Side-chain changes in a minibinder against a MarR-type protein

The target is an HTH marR-type domain-containing protein from Actinomycetes, or possibly one domain of it.

Target sequence: MEAGTDVDVCTKWSETLRVYHNTSCELENELQAKHDLGLSEFEVLLILGRACGEQAGYKARMKDIEAEMYLSQSALSRTVTRLEKAGLVTRAACDFDRRANFLMLTPSGLERFEAAKPTHRAVLVKHLTDPAASARAETCA

The starting design is an 86-residue minibinder: SSKFRRWFRFLLRNFFKYFKEKGSSLKDIFKFLLEVAKQAGYSDLKEIIEEFVSFLKENGIDGISEEDLLSFVKERPDFSDFFKNQ

Structure prediction before any mutation:
């Protein structure tokens, strides 16, 4: 009985990892194929783009983005650099809040985010509403 | 353009709240957003001013006109890039 409880927790964790891996793999494949975006790149655009709503505070400073992502500082920096190079984001300093360095969507960045958002949502709906589909192995490139 | 107007409205909604909470003046907020538009490669000052004032009106905020903002920009050397015939 006690060993079954321990196995159940470990099994649940393994299933969670499989769903995460399969979902992330398909997200990467679909975003690259349809929108020329990596998953981390889209996640930065999502953080910046969803601040369009009435949710808690605008999170456009690099420290705010880092706090929401599970990337190292160097990995986030590389992701932001790729987005800047693609013209999808830009940096802005604020004269009257000298401690604030903002990351901003450009018009092209907002357009790319809005175009990619349905693709991202469709993959999430697929894996979150049909666990059997998520149980199938997905191959990441 | 409609792409610019959507983008600028997105910036307005997000940054206006942030800077109002910091106690920033309307001109300070406008100056910041104008600089962001310049850095994004956009230079249609009339459209920027129109959208900013329209946003203020929609939110019940008085006290600054399109003429006020145009004069503000024309008086500042750091915004000369917005005038194509310089």
């Amino acid at each position: 009985m006690e060993a079954g409880t321990d196995v159940d927790v470990c099994t649940k964790w393994s299933e969670t990892l499989r769903v995460y891996h399969n979902t992330s793999c398909e997200l990467e494949n679909e975003l690259q194929a349809k929108h020329d975006l990596g998953l981390s790149e889209f996640e930065v655009l999502l953080i910046l783009g969803r601040a369009c709503g009435e949710q808690a505070g605008y999170k456009a400073r690099m420290k705010d983005i880092e706090a929401e992502m599970y990337l190292s500082q160097s990995a986030l920096s590389r992701t932001v650099t790729r987005l800047e190079k693609a013209g999808l984001v830009t940096r802005a300093a604020c004269d009257f809040d000298r401690r604030a360095n903002f990351l901003m969507l450009t018009p092209s960045g907002l357009e790319r985010f809005e175009a990619a958002k349905p693709t991202h949502r469709a993959v999430l709906v697929k894996h979150l509403t049909d666990p059997a589909a998520s149980a199938r192995a997905e191959t990441c490139a | 353009s409609s792409k610019f107007r959507r983008w600028f409205r997105f910036l307005l909604r997000n940054f206006f709240k942030y800077f109002k909470e910091k106690g920033s003046s309307l001109k300070d907020i406008f100056k910041f957003l104008l600089e962001v538009a310049k850095q994004a490669g956009y230079s249609d000052l009339k459209e920027i001013i129109e959208e900013f004032v329209s946003f203020l009106k929609e939110n019940g905020i008085d006290g600054i006109s399109e003429e006020d903002l145009l004069s503000f920009v024309k008086e500042r050397p750091d915004f000369s890039d917005f005038f194509k015939n310089q």

The site centres on target strands carrying A92, C94, F102, M104 and L105. It is flanked by the D95–F96–D97 loop and by a helix that begins at P107, with Y58 lying in another loop. The binder meets this surface mainly through its first two helices. All structures and outcomes described here are computed from models of the interface, not measured. Each round alters the current lead, meaning the best design so far.

Round 1. The binder with F19→E/F32→R/V36→M is predicted to underperform the starting design. Originally, binder F19 (helix 1) and F32 (helix 2) share target C94 and F96, while V36 meets target M104. Charged side chains plausibly suit this nonpolar patch poorly, but the variant cannot be placed reliably and no change is isolated.

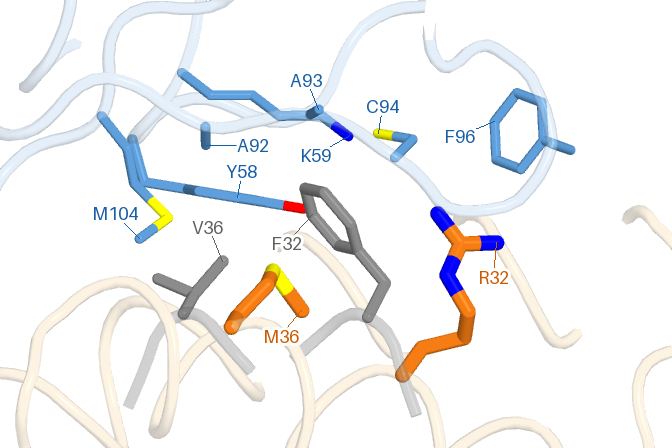
F32→R and V36→M near target C94, F96 and M104, with old side chains in gray, new ones in orange and target residues in blue. Dashes in these pictures mark polar contacts in a single prediction; a bond that most other predictions lack is treated as absent in the text.

Round 2. S24→Y gives a weaker predicted hit than the current lead, still the starting design. The serine sits in a binder loop and rests against target F96. The model leaves the variant's position uncertain, so contacts cannot explain the decline.

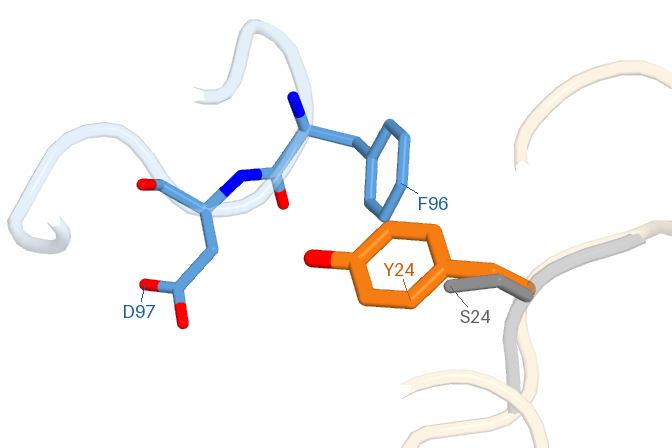
S24→Y beside target F96 and D97, with the variant laid onto the earlier design's pose.

Round 3. In this model, F10→L appears to leave the binder no better or worse at binding. F10, in helix 1, lies against target G49, L105 and L110. Leucine may be an adequate hydrophobic substitute, although no dependable pose supports that reading. The change is not kept.

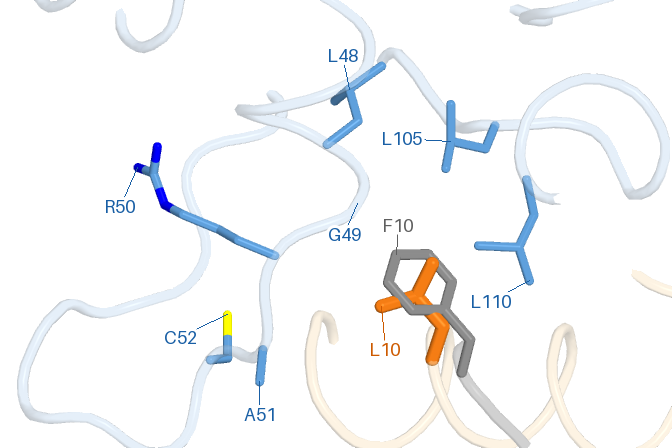
F10→L among target residues including G49, L105 and L110.

Round 4. One would expect the K3→L/F32→Y/V36→M variant to bind more weakly than the current lead. Leucine cannot form the salt bridge that binder K3, in helix 1, makes with target E111, and tyrosine adds a hydroxyl to a ring in largely nonpolar surroundings. Either could matter, as could the longer residue at 36, but the variant's placement is too uncertain to say.

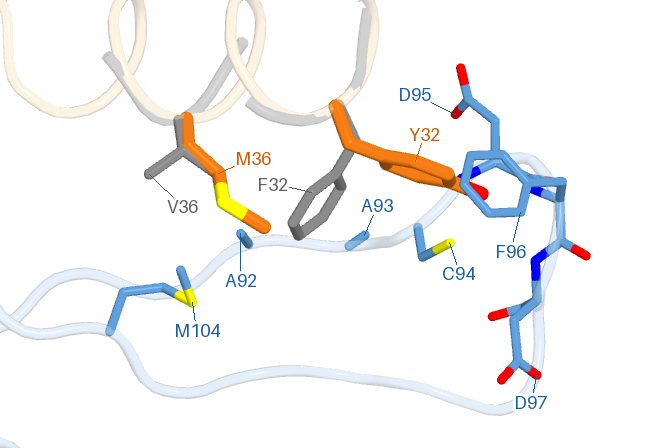
F32→Y and V36→M near target C94, F96 and M104, with the variant laid onto the earlier design's pose.

Round 5. With A40→Q, the binder is predicted to outperform the current lead by a wide margin. The alanine, in helix 2, only grazes target T106 and P107, whereas glutamine settles against both. Neighbouring binder Q39 also gains hydrogen bonds to target T90 and the backbone of R91. The longer side chain probably fills unused space and may help seat the helix. This variant becomes the current lead.

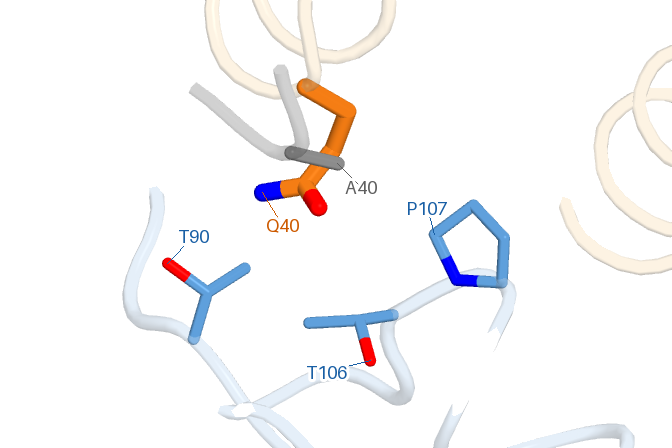
A40→Q with target T90, T106 and P107.

Round 6. L11→M/N14→W/Y42→H gives a far weaker predicted hit than the current lead. In helix 1, methionine keeps the contact with target M104, and tryptophan reaches target F102 as well as Y58. However, loop residue 42 lets go of target P107, binder Y18 loses its hydrogen bond to D97, and binder F32 parts from M104. The bulky tryptophan may disturb its neighbours, though the changes cannot be separated.

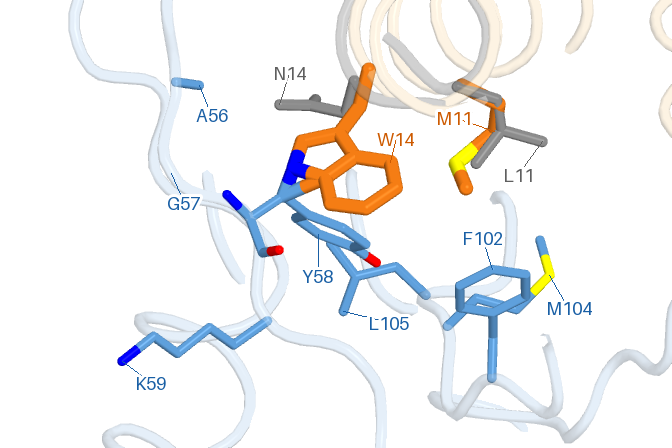
N14→W and L11→M near target Y58, F102 and M104.

Round 7. In the model, L11→Q/D28→N/V36→I appears to make the binder better at binding. Q11 retains contact with target M104 and adds a hydrogen bond to the L105 backbone, which a leucine side chain cannot make. In helix 2, N28 and I36 keep their respective target partners, F96 and M104. Binder W7 gains contact with M104, while the binder–target pairs S24–F96, F32–M104 and Q39–T90 loosen or separate. The new hydrogen bond is a plausible but unisolated cause, and all three changes pass into the current lead.

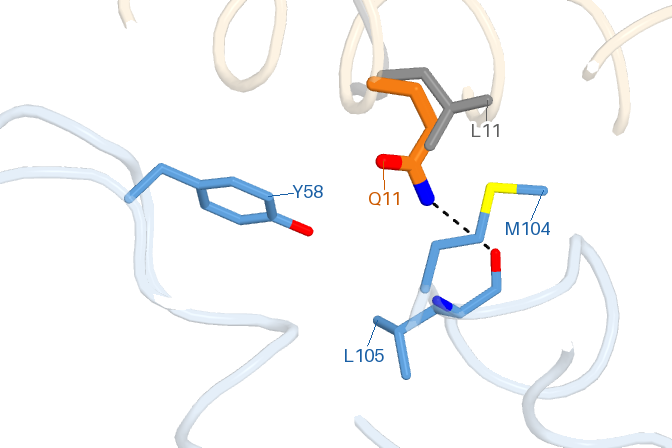
L11→Q with target Y58, M104 and L105.

Round 8. The N14→D/I36→Q/Q40→R variant would be expected to bind far more weakly than the current lead. It puts a charge at a position skirting target C52 and Y58, makes a hydrophobic partner of target M104 polar, and replaces the glutamine beside target T106 and P107. Any of these might be costly, and the modelled complex is too uncertain to distinguish them.

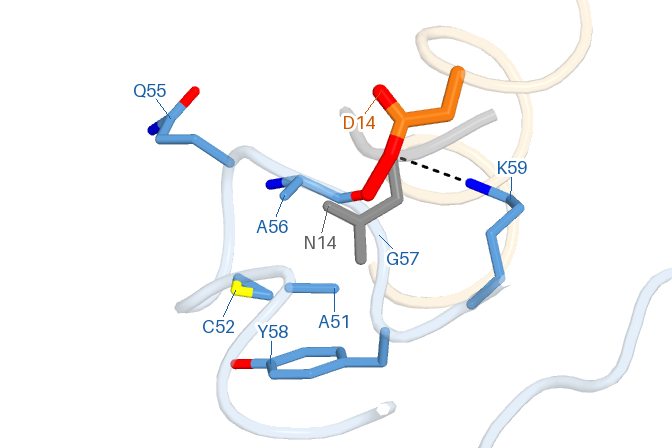
N14→D near target A51, C52 and Y58.

Round 9. Assessed alone, F32→S is predicted to underperform the current lead severely. The phenylalanine spans target A92, C94, F96 and F102, but serine merely brushes C94. Binder Q39 recovers its hydrogen bond to target T90 without making up the loss. This isolated change suggests that covering the patch with a large nonpolar side chain is central to the interface.

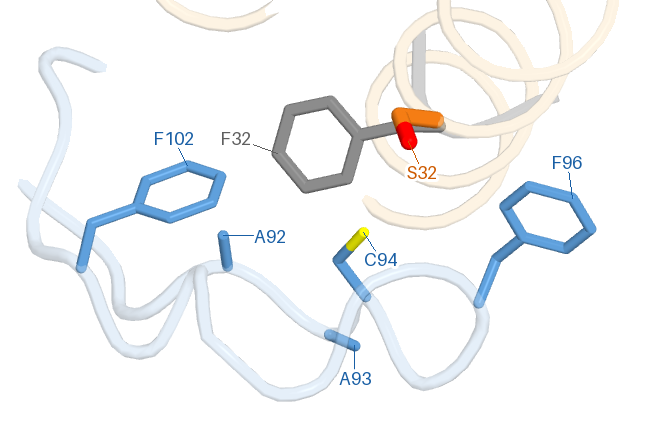
F32→S with target A92, C94, F96 and F102.

Round 10. The binder with R13→E/F15→A/S24→Y is a predicted hit comparable to the current lead. In helix 1, residue 13 gives up a marginal contact with target C52, and residue 15 loses target F102 and M104. Meanwhile Y24 lies against target F96 and D97, hydrogen-bonding to the latter, and binder Q11 and F32 pick up target Y58. Gains may offset losses here, and the changes are not retained.

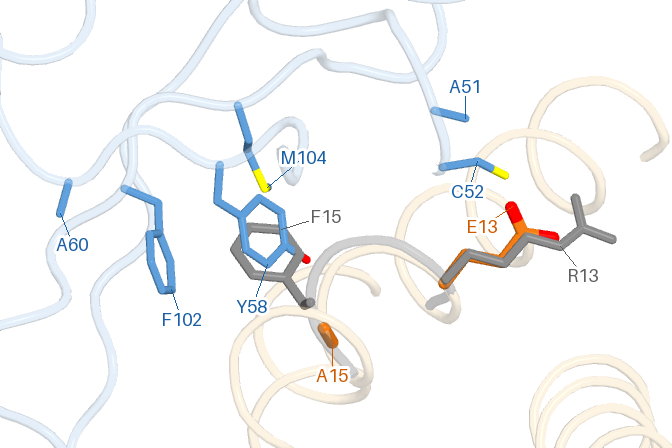
F15→A and R13→E near target C52, Y58, F102 and M104.

Round 11. As modelled, K3→R/F32→L/I36→A leaves the binder much worse at binding. Arginine reproduces the lysine's contacts with target P107, S108 and E111, and alanine still reaches M104, although binder W7 no longer does. Leucine at 32 only skims the patch that phenylalanine covered. Given round 9, losing that ring is the likeliest cause, though the other changes may contribute.

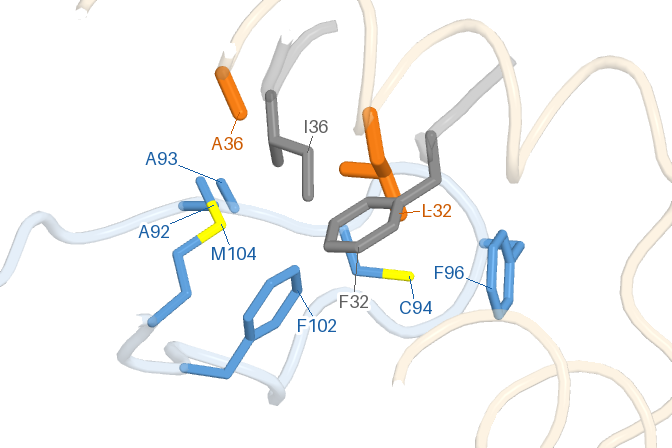
F32→L and I36→A near target C94, F96, F102 and M104.

Round 12. One would expect S24→Y, now made on the current lead, to leave binding about as tight. Serine scarcely reaches target F96, whereas tyrosine lies against F96 and D97 and hydrogen-bonds to both, through the backbone for F96. Elsewhere, binder Y42 gains target P107, but F4 loses it and W7 loses M104. The contrast with round 2 suggests that this change depends on its sequence background. It is not kept.

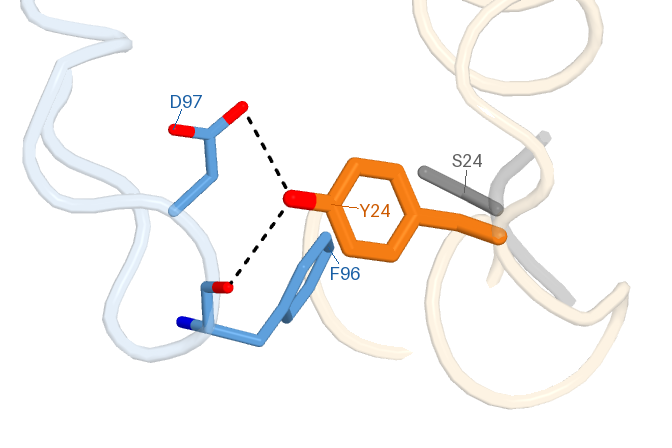
S24→Y with target F96 and D97.

Round 13. The F19→D binder falls far short of the current lead in the prediction. Phenylalanine nestles against target C94, F96 and F102, while aspartate holds no stable contact. The binder–target pairs F4–P107, W7–M104 and Q39–R91 also separate, and new contacts from binder Y18 and F32 do not compensate. A short, charged side chain is probably a poor match for this aromatic cluster.

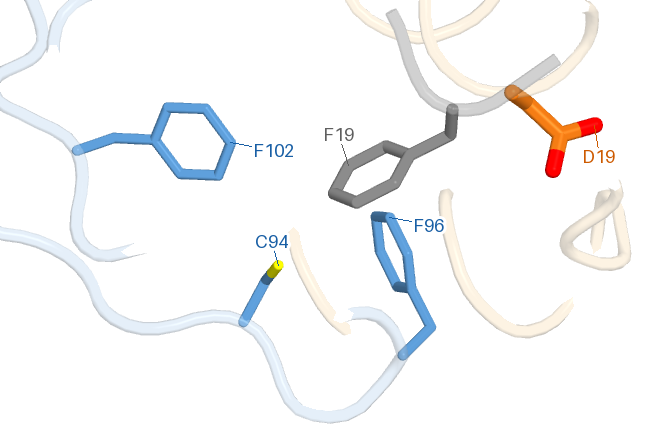
F19→D with target C94, F96 and F102.

Round 14. R13→I/F19→L/F32→A yields a much weaker computed hit than the current lead. Residue 13 loses only its faint contact with target C52. Residues 19 and 32 both still touch target F96 but give up C94 and F102, and binder N28 leaves F96. Since both replacements are nonpolar, the result suggests that size and shape matter as well, without showing each position's share.

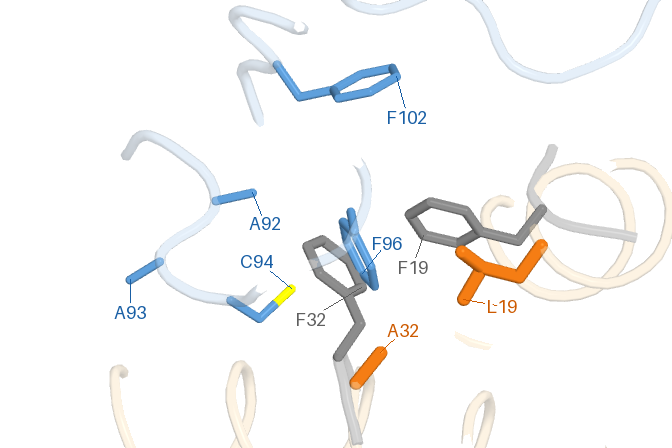
F32→A and F19→L near target A92, C94, F96 and F102.

Round 15. In this model, N28→G/K31→Y/I36→V appears to weaken binding. All three lie in helix 2: glycine hardly reaches target F96, tyrosine forfeits the salt bridge to target D95, and valine still meets M104. Binder F32 also loses target F96 and F102. The missing charge pair or a helix loosened by glycine could be responsible.

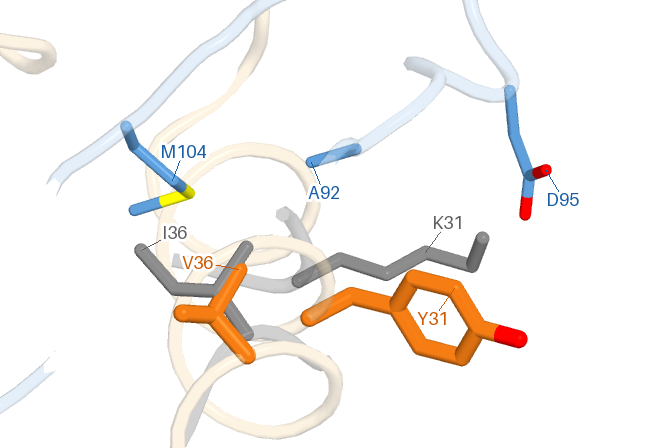
I36→V and K31→Y with target A92, D95 and M104.

Round 16. The F15→I variant is expected to bind more weakly than the current lead. Isoleucine touches target Y58 instead of F102 and M104, and binder F4 and W7 lose P107 and M104 respectively, despite gains by I36 and Q39. The ring probably fits this surface better. Its removal was tolerated in round 10, but with a different replacement and other changes that may have compensated.

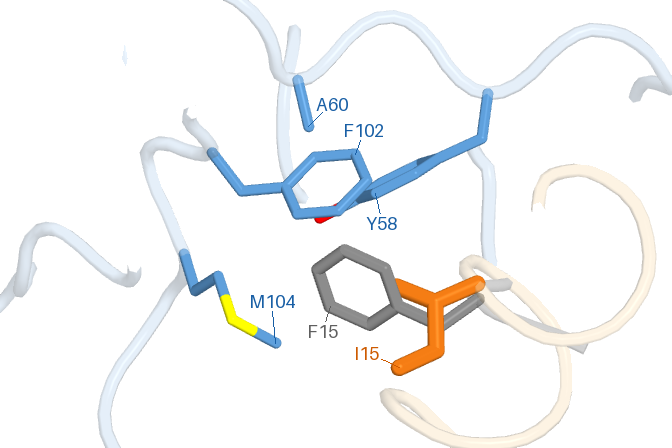
F15→I with target Y58, A60, F102 and M104.

The best design overall comes from round 7 and carries L11→Q/D28→N/V36→I/A40→Q. It is predicted to bind far better than the starting design, and its interface is modelled with confidence.

Final sequence: SSKFRRWFRFQLRNFFKYFKEKGSSLKNIFKFLLEIAKQQGYSDLKEIIEEFVSFLKENGIDGISEEDLLSFVKERPDFSDFFKNQ

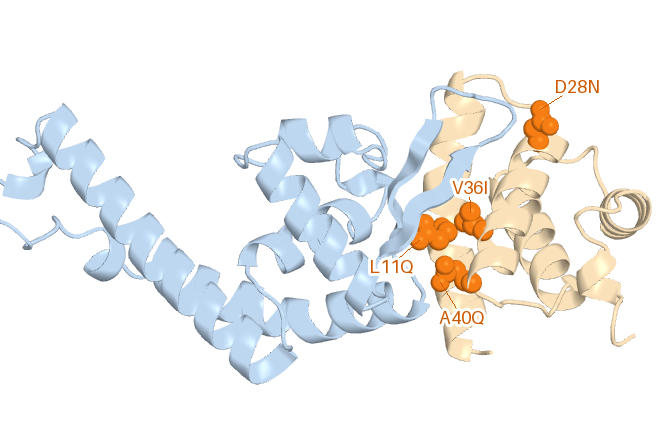
The final complex, with the target in pale blue, the binder in pale orange and side chains that differ from the start as orange spheres.

Against this target, the predictions favor an aromatic centre. Binder F19 and F32 cover target C94, F96 and F102, and every variant replacing either fares worse. Binder F15 extends that cover to M104, which hydrophobic I36 also meets. W7 and F10 lie by target L105 and L110, although W7 is untested and position 10 appears to accept leucine.

Around this centre, the predictions favor polar side chains that fit closely against the surface. The clearest case is glutamine at binder position 40, beside target T106 and P107. Glutamine at 11 reaches the target's L105 backbone, but its benefit is seen only together with N28 and I36. Positive residues at binder positions 3 and 31 complement target E111 and D95, again on evidence from combined changes. The models chiefly disfavor shrinking or charging the central phenylalanines. They also caution against adding bulk just to gain contacts, since tyrosine at 24 and the variant with tryptophan at 14 both make new ones without improving predicted binding.